Engineer: What surface does this minibinder cover on its target, a DUF7888 domain-containing protein from Pyricularia oryzae?

Target sequence: MRFSTVAVLAIFGAVQATPIAAPEPVLETAVDAPIEARAILSGGEDFAPAQLEKRLDPITTSIVVAAGSALATKAVDAAVKAVGNAIKGLQNWDKVREEFTKKTVSEMWAKIDKKAYSAAVCYNMDYDAPNIDGKTSVAVKSGLLKTTYDCFFMKAGAQTFKGKGDGGFQNMAAQHDSRCTYDSKAITLTCK

Starting binder: EKNYYYKLENDKGKKINVQIRETIEDGKPVYKLIVLDKDGIPIEAIDDYTLEELLQVIDIVLNE

Co-folded model of the target and the binder:
Amino acid sequence: MRFSTVAVLAIFGAVQATPIAAPEPVLETAVDAPIEARAILSGGEDFAPAQLEKRLDPITTSIVVAAGSALATKAVDAAVKAVGNAIKGLQNWDKVREEFTKKTVSEMWAKIDKKAYSAAVCYNMDYDAPNIDGKTSVAVKSGLLKTTYDCFFMKAGAQTFKGKGDGGFQNMAAQHDSRCTYDSKAITLTCK
Amino acid sequence: EKNYYYKLENDKGKKINVQIRETIEDGKPVYKLIVLDKDGIPIEAIDDYTLEELLQVIDIVLNE
């Protein structure tokens, strides 16, 4: 059952589906910040955990595909596996995702050559990122709840990562130094 | 790929805007559910479902 997704949704029990127009992209300009050497964690706002939580099915993380240099892919693999084990006991889906993104980029950043790379990023929506390494697609899953993050390094040098969706920590985290400046309205990480 | 954009509403009046992305993998449709805010910005992405699984996930998300 494939071509008639619209008709099936309209017939599906207690759900009404009304077609809407494709949304237009929103573009915003980044604001530069002074350069500093210390590590910076960039992303969206922290959300308070939901109060009334249903029981989560067991949490799994799995690497779907990885591409890039051996050093970069090994760093991402190690980070994903360590964080995957650390999040298994969480009972809130928002918290699982926030902890995954934040901890994974932190582990990636801690282990990578900062001369060769200027940022570690995880993002689960569409993006533009022209000069990356170690791109690893990671499925984080609890039963039917599933999202796939691309986790990668931005190579040193001028470039801009542009996320095409929300930048909240459940969707995105980036760890970098002051070579990069994050704009939370535009969802851009601009690196020198 | 094909993208379908809907406002979904359950029988209790809860509404979400979604983008449903259909891709063909090995001759079979695979679906991604993307939840949009009121301004059309993607805020949640849930992916790699059969149509049957997609309908179940929609029910979960819409009744949260």

Analyst: Mainly two strands. The binder's first strand pairs with the target's Q16 to I20, and its fourth runs beside the target's L145 to T148. Its helix meets the target's L144 and hydrophobic N-terminal stretch. Nothing here is measured: every structure and effect on binding is a model's prediction.

Engineer: Do A45V and N63E undermine what the starting binder does well?

Analyst: No, they are predicted to build on it, and this candidate becomes the running best. In the fourth strand, V45 keeps the backbone hydrogen bond to the target's T147 and adds contact with its M125. Neighbouring binder residues engage the target's L145 to T147 more closely, though the binder's Y49 loses packing against target L144. E63, in the helix, makes no lasting contact, so valine is the likelier contributor.

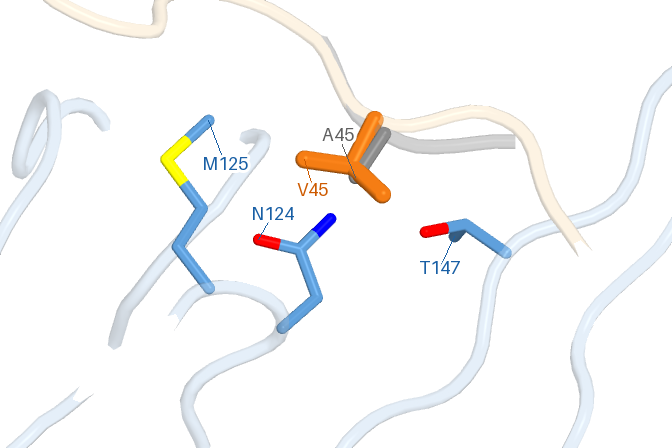
A45V beside target N124, M125 and T147, with the old side chain gray, the new one orange and target residues blue. These views use one predicted model apiece and draw its polar contacts as dashes; the text follows the consensus of the predictions, so the two can differ.

Engineer: Do E44H and E52Y hurt binding?

Analyst: Yes, badly in the prediction, which finds no reliable placement for the binder. Its fourth-strand E44 hydrogen-bonds to the target's W93 and forms a salt bridge with its R97. Histidine lacks that negative charge, a plausible cause, since the binder's helix residue E52 has no stable contact to lose.

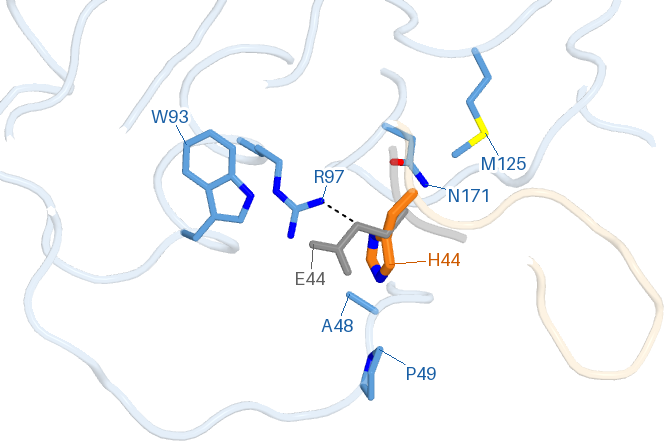
E44H with target W93, R97, M125 and N171.

Engineer: Will the target be bound less tightly after K7R and L62R?

Analyst: Yes, far less tightly, the model predicts, and the pose becomes uncertain. The binder's K7 pairs with target T18 through its backbone, which arginine could also do. Its helix residue L62 rests against target V15, so a charge at that hydrophobic contact is the stronger suspect.

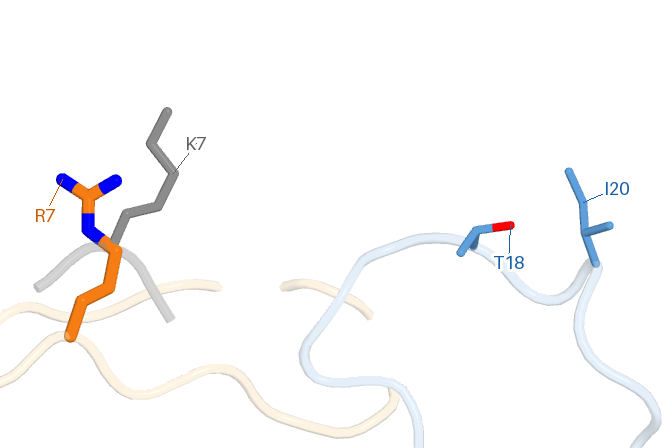
K7R near target T18 and I20.

Engineer: Would R21F with L55A count as affinity maturation?

Analyst: No, predicted affinity erodes sharply, and no dependable complex emerges. The binder's second strand gives up R21's salt bridge to target D126, while its helix loses the leucine lying against target L9 and F12. Either loss could matter.

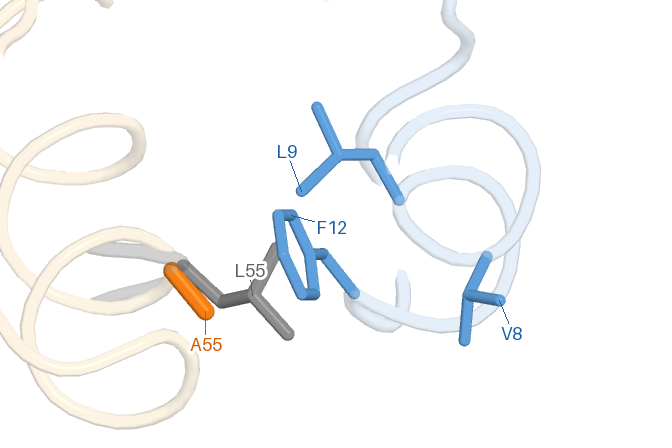
L55A beside target V8, L9 and F12.

Engineer: Do I20S, E44F and D48Y undermine the running best?

Analyst: Yes, severely in the model, which cannot settle on a pose. The binder again loses the E44 carboxylate facing target W93 and R97. Its second-strand I20 only grazes target L9, but serine there might weaken the binder's fold. Its D48 bonds to target K146 through the backbone, so tyrosine's role is unclear.

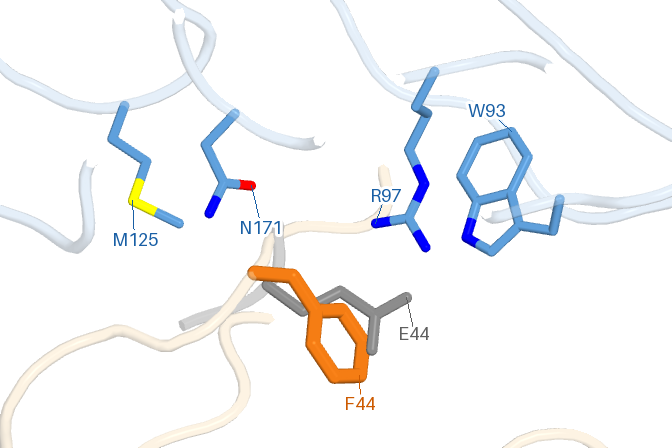
E44F laid onto the earlier design's pose, with target W93, R97, M125 and N171.

Engineer: Is binding hurt by L36A and D47L?

Analyst: Yes, predicted binding suffers greatly, with no trustworthy arrangement. The binder's fourth-strand D47 pairs with the backbone of target K146, touches T147 and hydrogen-bonds to T148. Leucine's side chain cannot form hydrogen bonds, which may matter more than trimming the binder's third-strand L36, a residue that just brushes target P23.

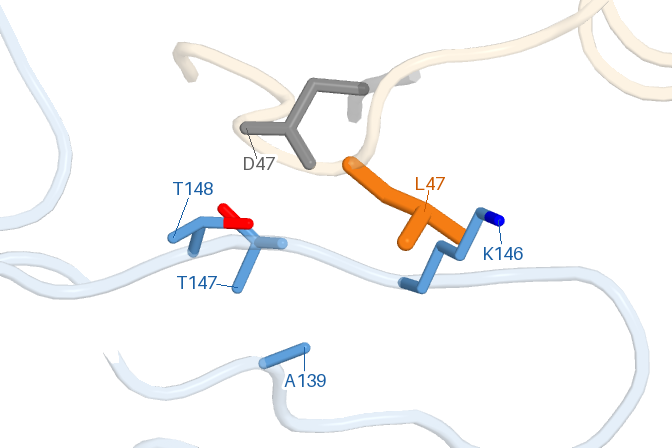
D47L laid onto the earlier design's pose, with target K146, T147 and T148.

Engineer: Is the target held less tightly after K7R, L36Y and D47L?

Analyst: Yes, much less tightly by prediction, and the docking is again unresolved. Enlarging binder position 36 near target P23 fares no better than shrinking it. Both candidates remove the aspartate bonded to target T148, which points toward D47L without clearing K7R or L36Y.

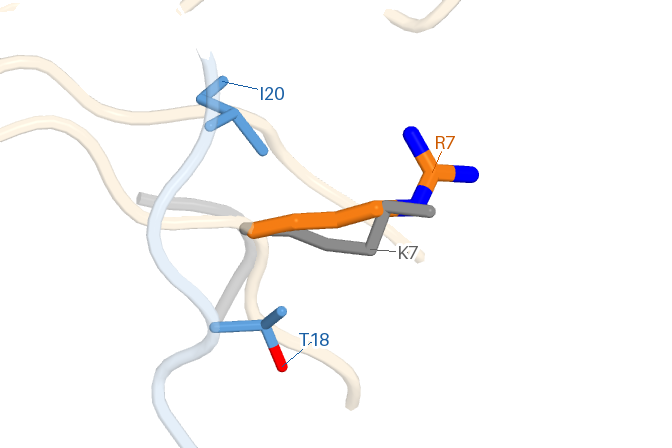
K7R laid onto the earlier design's pose, near target T18 and I20.

Engineer: Are Y31L and P42R affinity-maturing?

Analyst: No, computed affinity drops steeply, leaving no credible pose. The binder's loop residue P42 nestles against target M125 and G165 and pairs with D166's backbone. Flexible arginine may unsettle that loop. The binder's third-strand Y31 hardly reaches target T5, though it could support the fold.

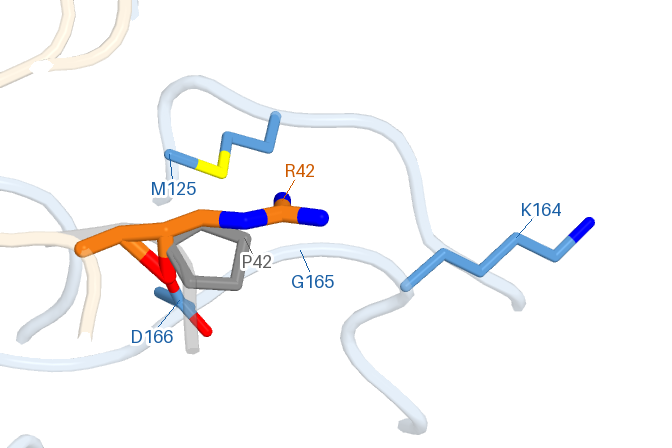
P42R with target M125, K164, G165 and D166.

Engineer: Do K2Y and R21A undermine what the running best does well?

Analyst: Yes, heavily, according to a prediction that cannot place the binder with confidence. Its first-strand K2 has no persistent target contact, whereas R21 pairs with target D126. Alanine, like phenylalanine earlier, removes that charge, suggesting the salt bridge matters.

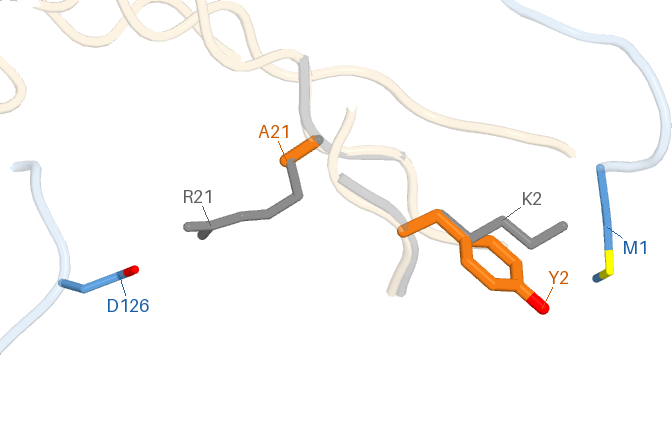
R21A and K2Y laid onto the earlier design's pose, with target M1 and D126.

Engineer: Do L8W, G40T and D47L hurt binding?

Analyst: Yes, the predicted harm is large, and the binding mode is undetermined. Besides losing the aspartate facing target T148, the binder puts a bulky tryptophan where first-strand L8 fits against target V15 and A17. Threonine may also strain the binder's loop at G40, near target P23.

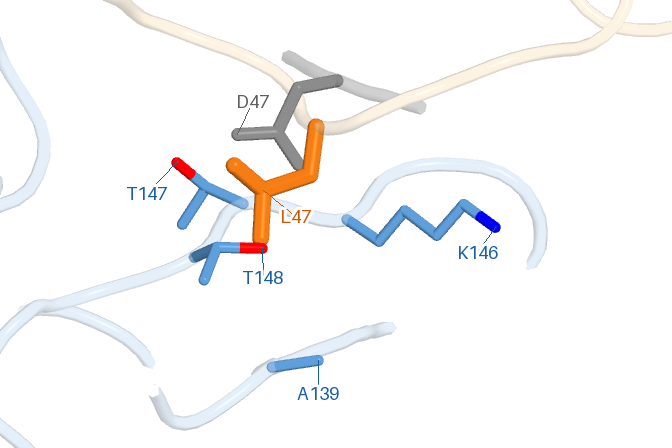
D47L laid onto the earlier design's pose, beside target A139 and K146 to T148.

Engineer: Will I43K and I46F leave the target less tightly bound?

Analyst: No, far more tightly in the prediction, making this the running best. Both sit in the fourth strand. K43 keeps the backbone hydrogen bond to target N171 but loses isoleucine's packing against D166. F46 still meets target L145, and the binder's D47 gains packing against target T148. Lysine may suit the acidic D166 nearby, and phenylalanine may fill space better, but these modest contact changes don't explain so large a gain.

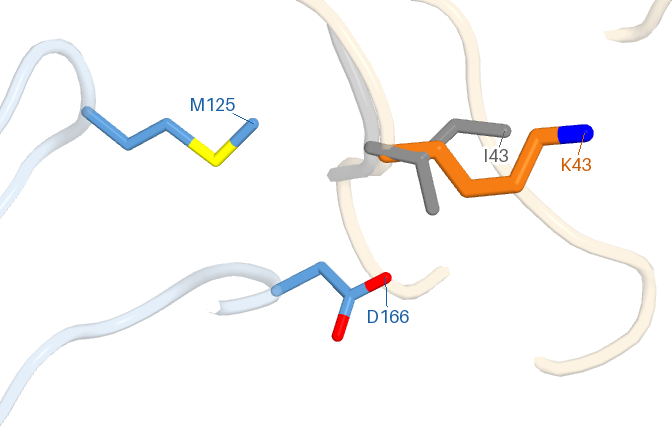
I43K near target M125 and D166.

Engineer: Would G40F with D47Y mature affinity?

Analyst: No, modelled affinity erodes greatly. The binder's F40 reaches target I20 and P23, while its N17 loses touch with that I20. Y47 keeps the backbone pairing with target K146 and gains a hydrogen bond to N124's backbone, but loses those to T148. The new contacts apparently cannot repay the losses.

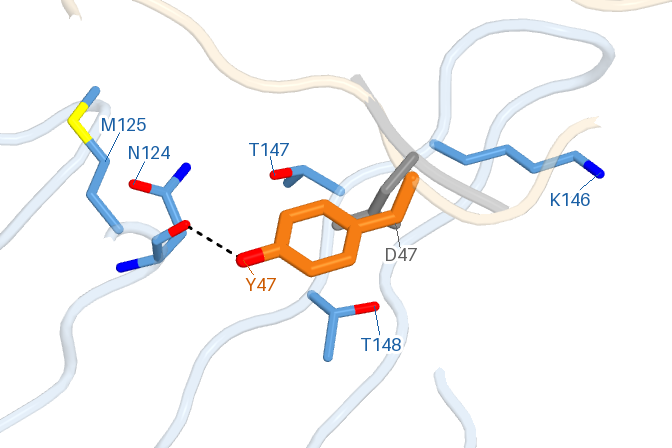
D47Y among target N124, M125 and K146 to T148.

Engineer: Do D48N, L51K and D59Q undermine the running best?

Analyst: No, they are expected to build on it, and all three carry forward. N48 retains the backbone hydrogen bond to target K146. In the helix, K51 now skims target L9 and A10, and Q59 lightly meets F12 as well as V15. Shedding negative charge near this hydrophobic stretch might help, but such faint contacts single out no substitution.

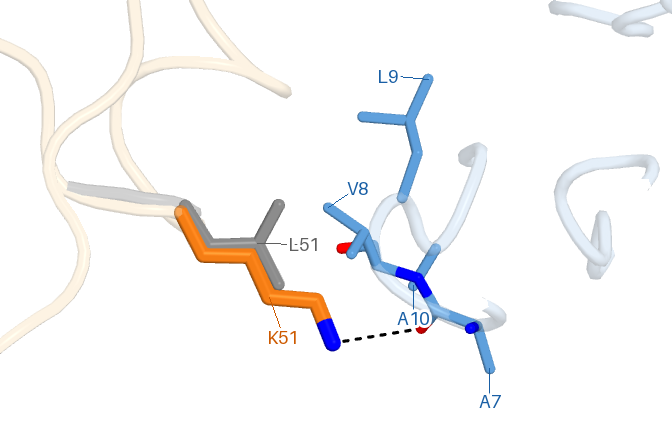
L51K, with the old binder laid onto the new pose, near target A7 to A10.

Engineer: Do Y6M and D47G hurt binding?

Analyst: Yes, predicted binding is much worse. The binder's first-strand Y6 lies across target A17, T18 and P19, and methionine holds none of them steadily. G47 preserves backbone bonds to target K146 and T148 but has no side chain to contribute. The binder's E53 also loses its salt bridge to target K146. Backbone pairing alone seems insufficient.

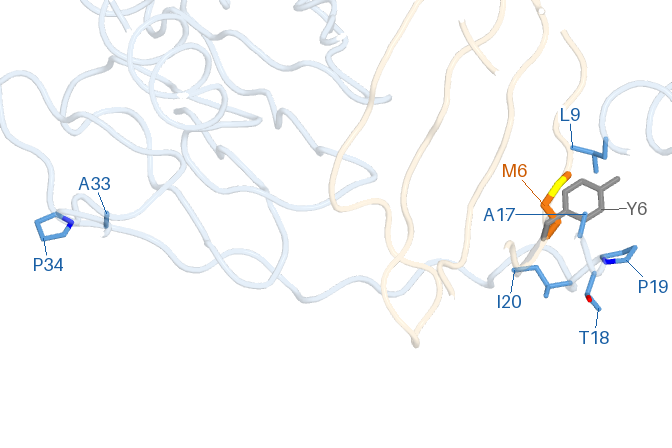
Y6M with target A17, T18, P19 and I20.

Engineer: Will the target be bound less tightly after Y49R and L54D?

Analyst: Yes, far less tightly in the model, and the binder shifts. Its fourth-strand Y49 lies against target L144 and K146 and hydrogen-bonds to their backbones; arginine keeps none of this. D54 loses a faint contact with target L9, and a charge there may destabilize the binder's helix. Even the first strand's pairing with target I20 breaks.

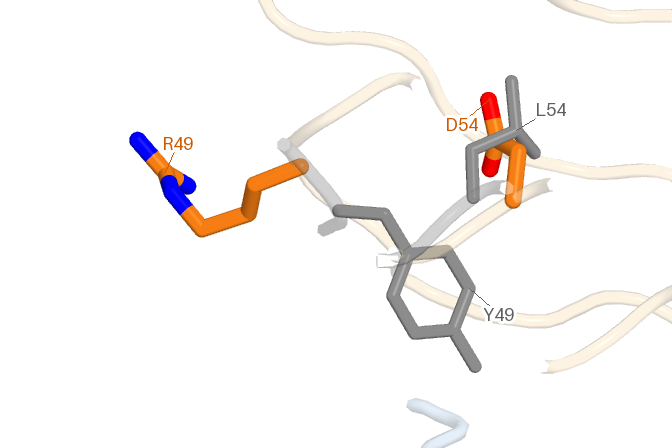
Y49R and L54D, with the old binder laid onto the new pose and no target residue close enough to draw.

Engineer: Would L8M and Y49L be considered affinity-maturing?

Analyst: No, they erode predicted affinity. M8 touches target A17 just as leucine does. L49 still meets target K146 but loses L144 and tyrosine's hydrogen bonds, although the binder's V57 now reaches that L144. Hydrophobicity alone probably cannot replace the tyrosine.

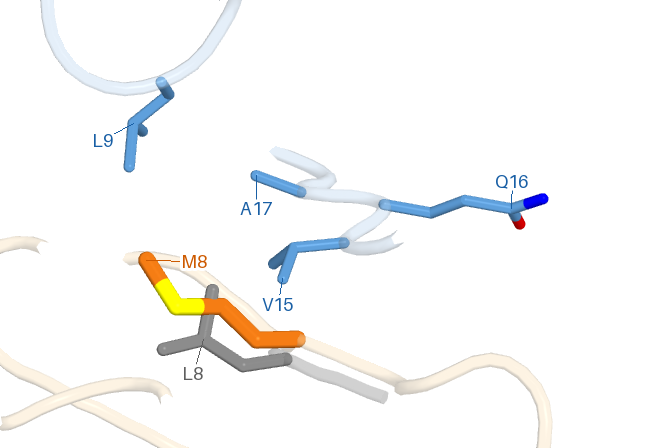
L8M beside target L9, V15, Q16 and A17.

Engineer: Do N3F, I41T and Q56F undermine the running best?

Analyst: Yes, the prediction says they do. The binder's first-strand position 3 stays out of steady contact, and its loop residue T41 still touches target G165. In the helix, F56 adds target F12 to its L144 contact, while the binder's F46 gains target W93. These contacts don't account for the decline.

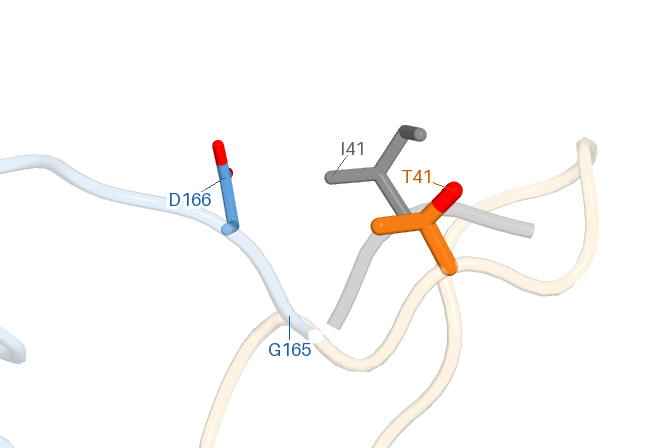
I41T next to target G165 and D166.

Engineer: Do Y6E, E53A and Q56R hurt binding?

Analyst: Yes, the expected damage is large, and the pose moves. E6 leaves target A17 to P19 for I11, and the binder's Y5 loses target I20 and A22. In the helix, A53 forfeits the salt bridge to target K146 and scarcely reaches L144, which R56 still contacts. Losing either the ring or the salt bridge could be responsible.

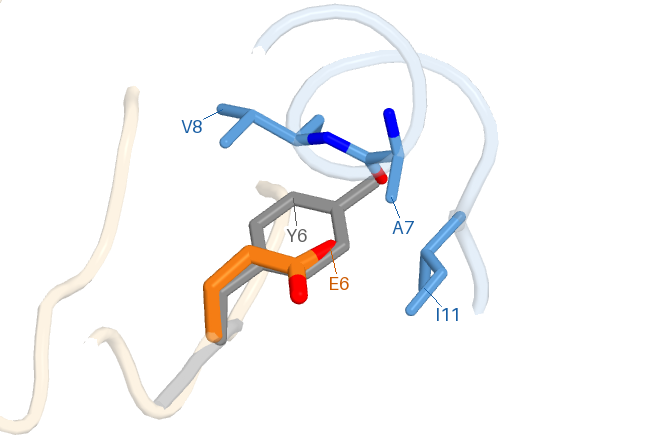
Y6E, with the old binder laid onto the new pose, near target A7, V8 and I11.

Engineer: Which design is best overall?

Analyst: The one combining I43K, A45V, I46F, D48N, L51K, D59Q and N63E. It is predicted to bind far better than the start, with a confidently modelled interface.

Final binder: EKNYYYKLENDKGKKINVQIRETIEDGKPVYKLIVLDKDGIPKEVFDNYTKEELLQVIQIVLEE

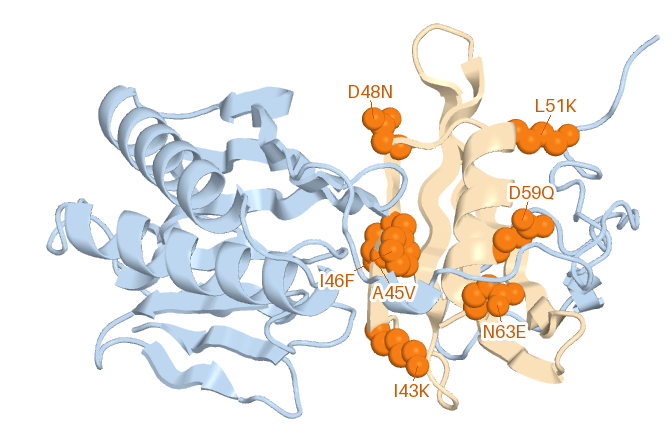
The final complex, with the target pale blue, the binder pale orange and side chains that differ from the start as orange spheres.

Engineer: What does this target want from a binder?

Analyst: The predictions favor backbone pairing along both target strands, reinforced by side chains, though every candidate combines substitutions, so individual roles are inferred. In the first strand, they favor the binder's aromatic Y5 and Y6 against target A17 to P23. Along the fourth, they favor P42 leading in, lysine at 43, hydrophobic V45 and F46 against target M125 and L145, a short polar D47 bonding to target T148, and Y49 for both packing and hydrogen bonds.

They also favor complementary charges: binder R21 with target D126, binder E44 with target R97, and binder E53 with target K146. The helix's L55, I60 and L62 supply hydrophobic cover for target F12, L144 and V15. The changes to avoid are breaking those charge pairs, replacing Y6, P42, D47 or Y49, putting charge at L54 or L62, and adding bulk merely for extra contacts.